Client: A lysine surrounded by acidic residues marks this helical site on a Pasteurellaceae phosphate transport regulator. The binder is an antibody Fv.

Target: MPIDRTDLLELVTQQDKLANYAKDIAGRMIGRQFKIPTEIQADFMAFVCRSLDATVQAHRVIEEMDELLETGFKGRELNLVNTMITELDKIEDDTDQMQIKLRLMLRQIEDRFNPIDVMSLYKTFEWIGVLADQAQRVGSRIELMLARS

Starting design: VH: QVQLVQSGGEVKKPGASVKVSCKASGYTFTNDDISWVRQAPGQGLEWMGWIRPRKGLKKYAQKVQGRVSMTIDTHTSTANMELRSLRSDDTAVYYCAKDGEYIFTYSPEANKGVWGQGTTVTVSS VL: DVVMTQSPLSLPVTLGQPASISCRSSQSLQQLTGQIYFSWFQQRPGQSPRRLIYKVSNRASGVPDRFSGSGSGTDFTLKISRVEAEDVGVYYCMQYYMVILTFGGGTKVEIK

Folding the sequences together gives this model.
């Protein structure tokens, strides 16, 4: 069953919108709108960077999928796409664990901060995590297509 | 103390299979990848694959793809590697190693790379 | 797959003197964030390997500060500022890229 180009284009467009949103959040933090507690700064930055890795990987998979369609699912290109999806799955699992860790770390220190700022931090974690979730959906859709035979 | 303790050495004939076990202790087993690495006599290290216990995500090296199976038993905190259709050039010391990637954990203790003691597999007629 | 090429293959050294080991990858190891997942391992005679350096330049726990790592892109270096007798062994570089791990061929360090 051939892939629907409109569905893939819509997924890429949604990831681009979410990536721009993540960049906007980072810009707001630099511009004094958010302050990340010192205790979690390194882990938060790792989470943001790993979530962006998911976006980049999803774009790479889509680009390779165009090549796979042109070659009729030849073994070399199929193996490359499967490898890229495995990396994407690993990145998504990493971001899930990073978010869990960040939430646990924040819970330990949240009483020292303004409650509204704490709620904003939890919401920020959620929004950045959605970026990785969207990347995973691209991978999952392609994986289902590859399972047909 | 973080430890990986491997099963004992084995002597096999060509065409047979071998299963090497790796029991983990001293950390949360489902949090880190286990890599399998082998070393033929007088040779360097050769990666065979990795497995993530939490989700069963895995990747095998192309050279052994089709002959290797890596599995996890979370109840015993044990990783297993099976290599089938053994050849003489599979003679090596087989190591399991706790994930050497420090991608998502921050704890210095959780990020230590730990290797098992090695399991010698000899394939001879 | 990424190929890792180490040089030299054998490195005779004098106690107390510096030593330098090179590793070159067949392609850039740099991730989007600038992260480079590159490690150095030491295998003493008759022992399992152990990690010395992770993420190019970070010393693993318990590794003496005479070991240092550097590099970027495709070229990486392990330095020992003053070689000690316990530093005898084989040193391997290792990389991670696209879920694939690759070791260099090894550099044997021995006291002359």
């Amino acid at each position: 069953m051939p892939i629907d180009r409109t569905d893939l284009l819509e997924l890429v467009t949604q990831q681009d919108k979410l990536a721009n949103y993540a960049k906007d959040i980072a810009g707001r933090m630099i511009g004094r709108q958010f302050k990340i507690p010192t205790e979690i700064q390194a882990d938060f930055m790792a989470f943001v960077c790993r979530s962006l890795d998911a976006t980049v990987q999803a774009h790479r998979v889509i680009e390779e999928m165009d090549e796979l369609l042109e070659t009729g699912f030849k073994g070399r290109e199929l193996n490359l796409v499967n490898t890229m999806i495995t990396e994407l799955d690993k990145i998504e699992d990493d971001t899930d664990q990073m978010q869990i860790k960040l939430r646990l770390m924040l819970r330990q220190i949240e009483d020292r901060f303004n409650p509204i700022d704490v709620m904003s931090l939890y919401k920020t974690f959620e929004w950045i995590g959605v970026l990785a979730d969207q990347a995973q959906r691209v991978g999952s859709r392609i994986e289902l297509m590859l399972a047909r035979s | 103390q973080v430890q990986l303790v491997q099963s004992g050495g084995e002597v096999k004939k060509p065409g047979a299979s071998v299963k090497v076990s790796c029991k983990a202790s001293g950390y949360t087993f489902t949090n880190d990848d286990i890599s399998w690495v082998r070393q033929a006599p007088g040779q360097g290290l050769e990666w065979m694959g990795w497995i993530r216990p939490r989700k069963g995500l895995k990747k095998y090296a192309q050279k052994v793809q089709g002959r290797v199976s890596m599995t996890i038993d979370t109840h015993t905190s044990t990783a297993n590697m099976e290599l089938r259709s053994l050849r003489s050039d599979d003679t090596a010391v087989y190591y399991c190693a706790k994930d050497g990637e420090y991608i998502f954990t921050y704890s210095p203790e959780a990020n230590k790379g730990v290797w098992g003691q090695g399991t010698t597999v000899t394939v001879s007629s | 797959d990424v190929v890792m090429t180490q040089s030299p293959l054998s490195l005779p050294v004098t106690l107390g003197q510096p030593a330098s080991i090179s590793c070159r990858s067949s392609q850039s190891l740099q991730q989007l964030t600038g992260q480079i997942y590159f490690s150095w391992f030491q295998q003493r005679p008759g022992q399992s390997p152990r990690r010395l350096i992770y993420k190019v330049s970070n010393r693993a726990s318990g590794v003496p500060d005479r070991f240092s790592g550097s590099g970027s892109g495709t070229d990486f270096t392990l330095k020992i500022s003053r070689v000690e007798a316990e530093d005898v062994g084989v040193y391997y570089c290792m990389q991670y890229y696209m879920v694939i791990l690759t070791f260099g061929g090894g550099t044997k360090v021995e006291i002359k």

Numbering is sequential along each chain. H: and L: mark the heavy and light chains, and target residues have no prefix. How do the two meet?

Consultant: The structures, and every verdict on binding, are computed rather than measured. That lysine, Lys90, pairs with H:Asp33 and lies against H:Trp50. H:Arg52, H:Arg54 and H:Lys55 form salt bridges across Glu92, Asp93 and Asp94, while L:Tyr96 hydrogen-bonds to Glu87.

Client: Does L:L32V with L:Y97E help or hurt?

Consultant: It hurts badly, by prediction. L:Leu32 rests on Val56, and L:Tyr97 grazes Arg60. Valine may fall short, and glutamate brings charge toward an acid-rich surface, but the mutant has no reliable pose to test either idea.

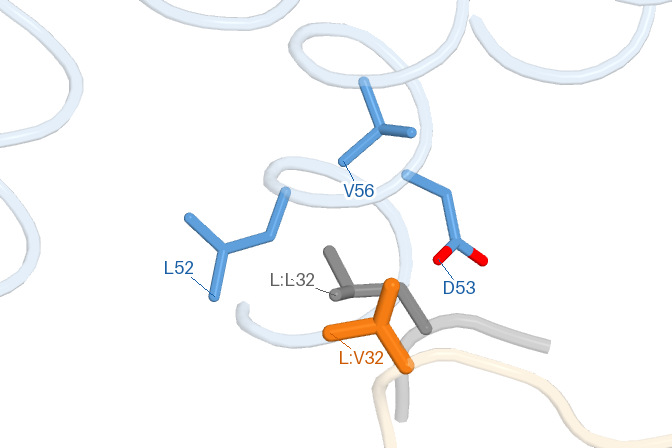
L:L32V is overlaid on the earlier pose near Leu52, Asp53 and Val56, with the old side chain gray, the new one orange and target residues blue. Each close-up shows one of several predicted models, with close polar atoms joined by dashes; the discussion ignores those that don't recur across predictions.

Client: Do H:R54N, H:F104Y and H:Y106F make a better or a worse binder?

Consultant: Neither; predicted binding stays comparable. H:Asn54 gives up the salt bridge to Asp93, H:Tyr104 only brushes Met98 where phenylalanine packs, and H:Phe106 loses a faint touch on Ala42. Those contacts seem dispensable here. The start remains the running best.

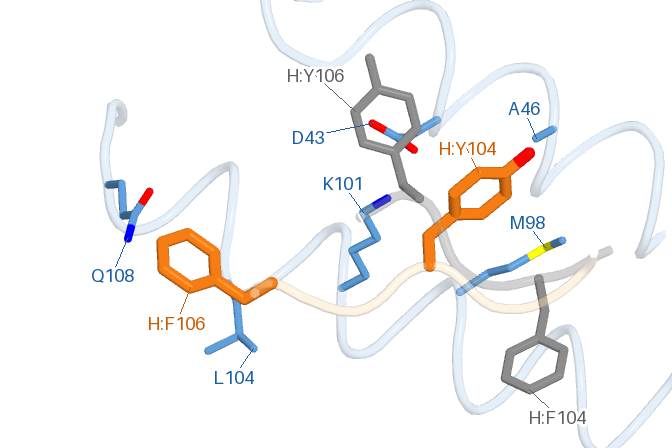
H:Y106F and H:F104Y appear near Ala46, Met98 and Lys101, with the old binder overlaid on the new pose.

Client: Is binding preserved, improved or reduced following L:Y96N and L:M98E?

Consultant: Sharply reduced in the prediction, with no dependable pose. Asparagine probably cannot reach Glu87 as L:Tyr96 does, and glutamate replaces a nonpolar contact on Met84 with a charge near Glu87. Either could be responsible.

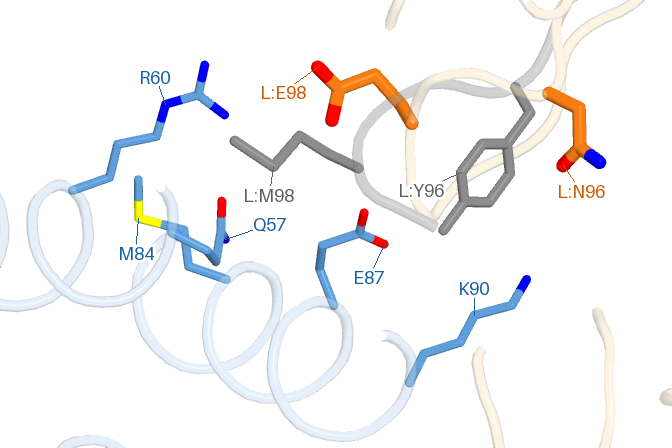
L:M98E and L:Y96N are overlaid on the earlier pose near Met84, Glu87 and Lys90.

Client: If we swap in H:R52Y, H:F104A and H:Y106E, does the binder hold on any differently?

Consultant: Yes, it is expected to lose much of its hold, and its placement is uncertain. Tyrosine cannot replace the salt bridges from H:Arg52 to Asp93 and Asp94. The rings that meet Met98 and skim Ala42 also disappear, so no single cause is isolated.

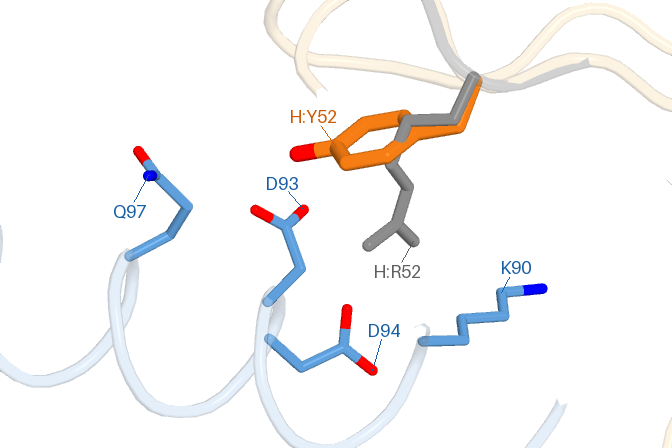
H:R52Y is overlaid on the earlier pose beside Lys90, Asp93, Asp94 and Gln97.

Client: Would the mutant with H:R52K and L:Y97W be a stronger or a weaker candidate?

Consultant: Far weaker, the prediction suggests, with no settled pose. Lysine keeps the charge but may not span both aspartates as arginine's broad tip does. Alternatively, tryptophan may be too bulky where L:Tyr97 grazes Arg60.

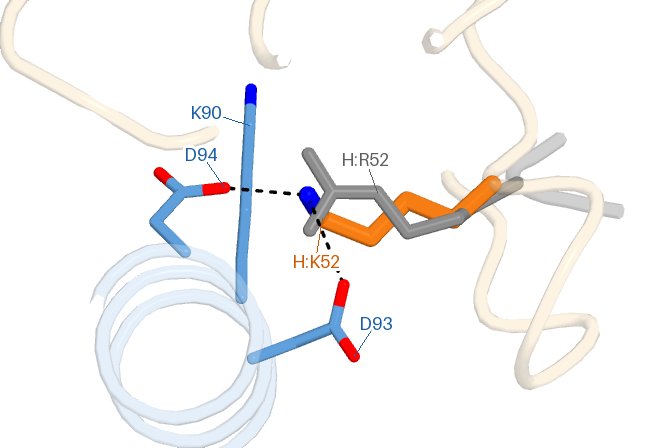
H:R52K is shown with Lys90, Asp93 and Asp94.

Client: Do H:L57V, H:F104M and L:V99I help or hurt?

Consultant: They hurt predicted binding greatly. H:Leu57 sits against Asp89, H:Phe104 against Met98, and L:Val99 against Thr86 and Glu87. All three stay nonpolar, which points to shape, though no trustworthy pose locates the problem.

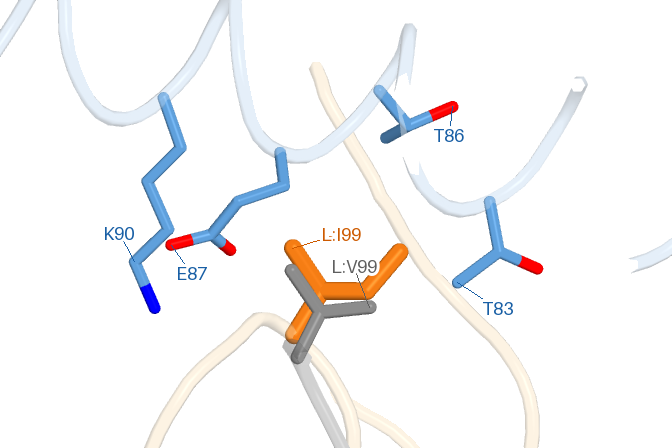
L:V99I is shown with Thr83, Thr86, Glu87 and Lys90.

Client: Do H:L57I and L:M98L turn this into a better or a worse binder?

Consultant: Neither; it is computed to be comparable. Isoleucine keeps the Asp89 contact. L:Leu98 trades packing on Met84 for light touches around it, and L:Tyr97 gains a hydrogen bond to Arg60. The running best is still the start.

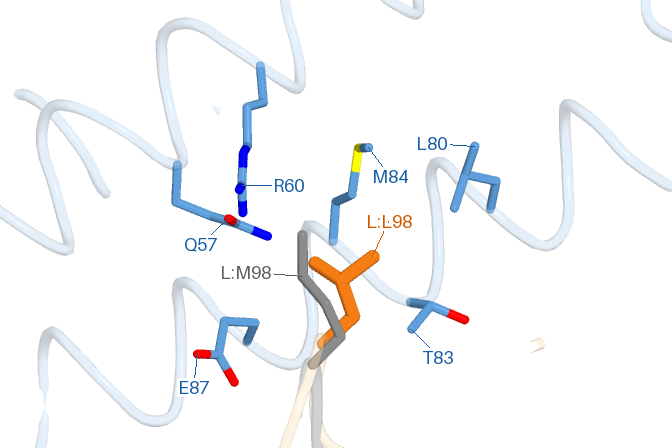
L:M98L is shown among Gln57, Arg60, Met84 and Glu87.

Client: Is binding preserved, improved or reduced after L:L32D and L:T33N?

Consultant: Heavily reduced, as modelled. L:Leu32 covers Val56, and L:Thr33 just reaches Asp53. Aspartate would suit that valine poorly and might repel Asp53, although the new contacts cannot be established.

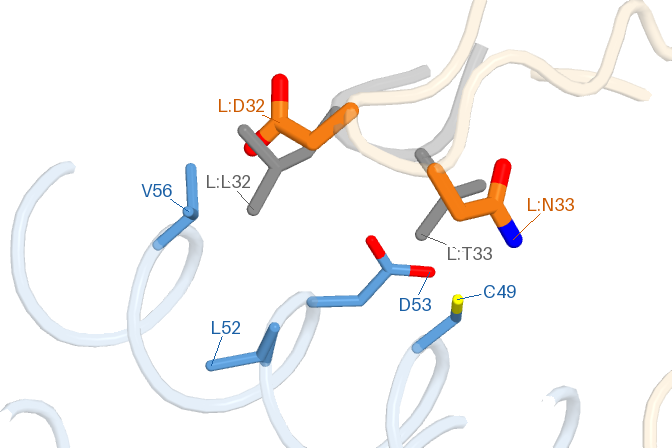
L:T33N and L:L32D are overlaid on the earlier pose near Leu52, Asp53 and Val56.

Client: With H:R52Y and H:Y106T, does the binder hold on any differently?

Consultant: Yes, its predicted hold is far poorer, with no clear pose. H:Tyr106 has only a glancing contact with Ala42 to lose, so the arginine's bridges to Asp93 and Asp94 are the likelier cost. Every mutant replacing H:Arg52 so far fares badly, though none changes it alone.

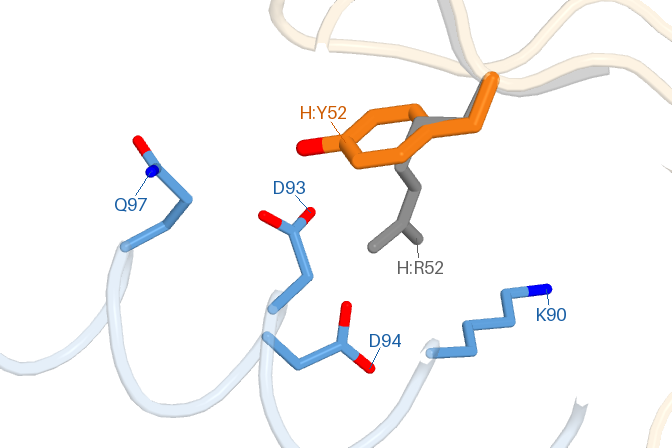
H:R52Y is laid onto the earlier pose, facing Lys90, Asp93 and Asp94.

Client: Would H:R54H, L:T33A and L:V99H give a stronger or a weaker candidate?

Consultant: Much weaker, by prediction, and it cannot be placed reliably. An earlier mutant tolerates losing the bridge from H:Arg54 to Asp93, and L:Thr33 hardly meets Asp53. Suspicion therefore falls on histidine crowding Thr86 and Glu87, where L:Val99 fits.

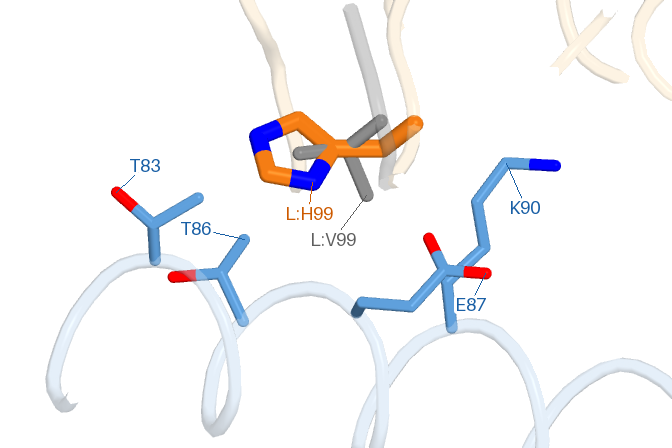
L:V99H is shown beside Thr83, Thr86 and Glu87.

Client: Does H:F104N with H:T105P help or hurt?

Consultant: It helps, the prediction says. H:Asn104 keeps phenylalanine's contact with Met98 and adds Asp94. H:Pro105 rests on Arg50, whereas threonine has no steady partner. H:Tyr106 now lies against Cys49 and Asp53, and L:Tyr96 gains a hydrogen bond to Lys90. Proline may restrain the loop in a useful shape, but credit belongs to the pair. This mutant becomes the running best.

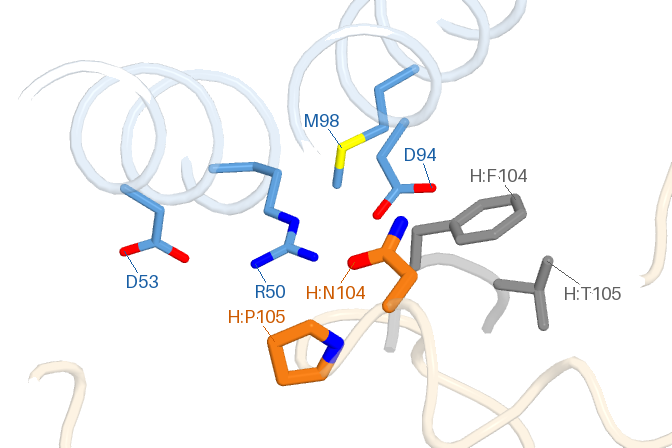
H:F104N and H:T105P appear with Arg50, Asp53, Asp94 and Met98, with the old binder overlaid on the new pose.

Client: On that background, do H:L57I, H:I103P and L:Q31H make a better or a worse binder?

Consultant: Neither; expected binding is similar. H:Ile57 still meets Asp89 and Lys90, and L:His31 newly brushes Glu87. H:Pro103 loses a backbone hydrogen bond to Arg50 and eases off Lys90. H:Tyr106 trades packing on Asp53 for Met98, and L:Tyr96 stops packing against Glu87. The contacts do not explain why these losses cost so little. The edits are not kept.

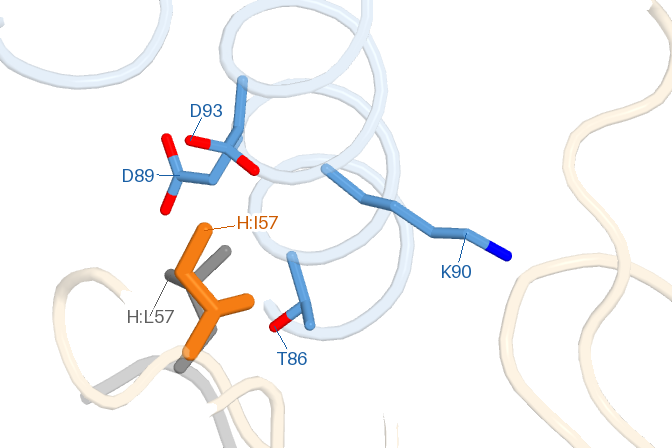
H:L57I is shown with Thr86, Asp89, Lys90 and Asp93.

Client: Is binding preserved, improved or reduced following H:D33R and H:L57Y?

Consultant: Severely reduced, as computed, leaving no credible pose. Arginine replaces the salt-bridge partner of Lys90 with a like charge, so repulsion is plausible. Tyrosine may also overfill the space H:Leu57 occupies against Asp89 and Lys90.

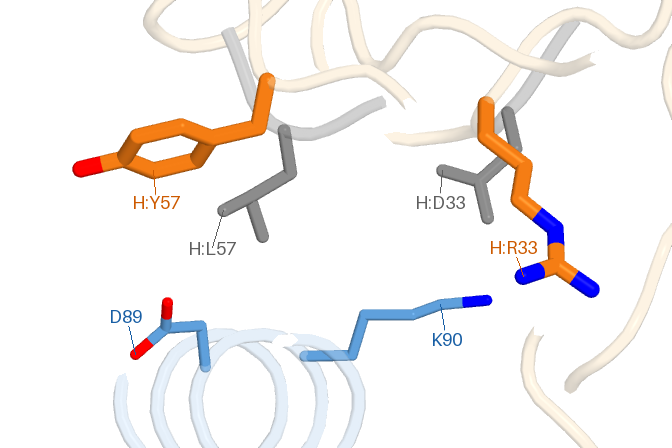
H:L57Y and H:D33R are overlaid on the earlier pose beside Asp89 and Lys90.

Client: If we swap in H:K55I and H:Y106F, does the hold change?

Consultant: Not really; it is predicted to be much as before. H:Ile55 still touches Asp93 but loses the salt bridges to it and Glu92. Lacking a hydroxyl, H:Phe106 gives up the Asp53 hydrogen bond and shifts to Met98, while H:Pro105 leaves Arg50. A new hydrogen bond from L:Tyr97 to Arg60 may compensate. The running best is unchanged.

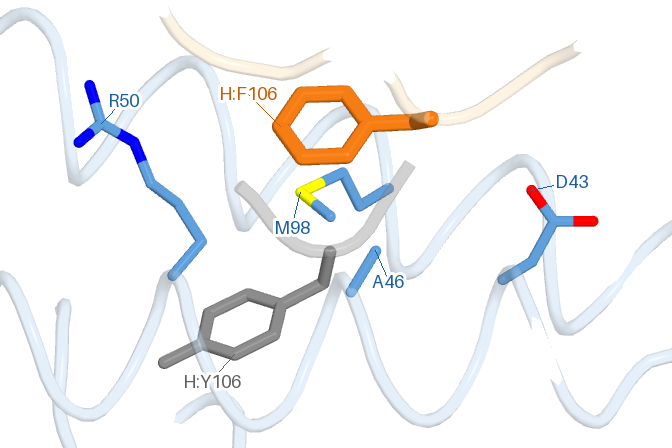
H:Y106F appears near Ala46, Arg50 and Met98, with the old binder overlaid on the new pose.

Client: Would H:P108T, L:M98L and L:L101A give a stronger or a weaker candidate?

Consultant: Stronger, the prediction suggests, and all three are kept. L:Leu98 nestles against Met84 and Glu87, where methionine meets Gln57 and Glu87, plausibly a better nonpolar match. Yet the same edit appears in an earlier neutral mutant. The other two positions have no steady target contact before or after, but could influence loop shape.

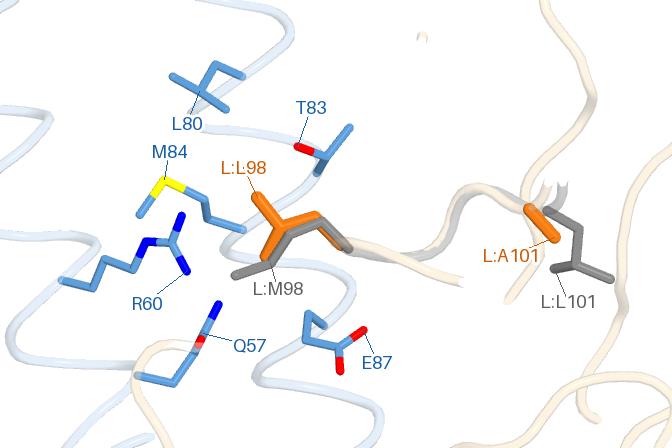
L:M98L and L:L101A are shown with Gln57, Met84 and Glu87.

Client: Which design is best overall?

Consultant: The one carrying H:F104N, H:T105P, H:P108T, L:M98L and L:L101A. It is predicted to bind far better than the start, with moderate confidence in its interface.

Final design: VH: QVQLVQSGGEVKKPGASVKVSCKASGYTFTNDDISWVRQAPGQGLEWMGWIRPRKGLKKYAQKVQGRVSMTIDTHTSTANMELRSLRSDDTAVYYCAKDGEYINPYSTEANKGVWGQGTTVTVSS VL: DVVMTQSPLSLPVTLGQPASISCRSSQSLQQLTGQIYFSWFQQRPGQSPRRLIYKVSNRASGVPDRFSGSGSGTDFTLKISRVEAEDVGVYYCMQYYLVIATFGGGTKVEIK

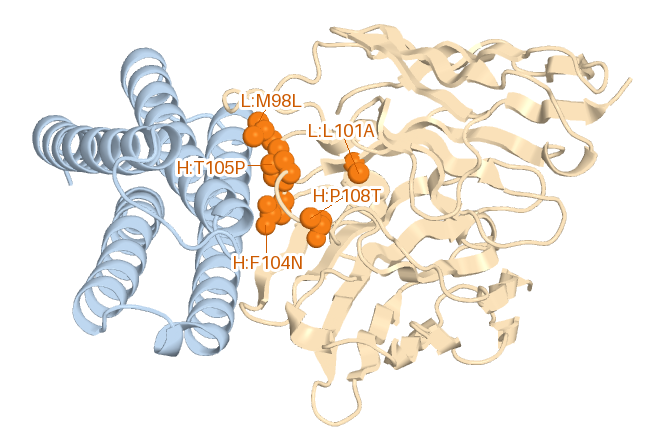
The final complex shows the target in pale blue and the binder in pale orange, with side chains that differ from the start as orange spheres.

Client: What does this target want from a binder?

Consultant: The predictions favor surrounding Lys90 with an acid at H:Asp33, an aromatic face at H:Trp50 and a hydroxyl at L:Tyr96, which also reaches Glu87. They favor H:Arg52 spanning Asp93 and Asp94, and modest nonpolar side chains at H:Leu57, L:Leu32, L:Leu98 and L:Val99. H:Asn104 with H:Pro105 suits the heavy loop, letting H:Tyr106 lie along the helix from Ala46 to Asp53. The charges on H:Arg54 and H:Lys55 look more negotiable.

Since the edits all come in groups, the cautions are inferences: avoid replacing H:Arg52, reversing the charge of H:Asp33, shortening L:Leu32 or L:Tyr96, enlarging L:Val99, or adding acids to the light-chain loops facing this site.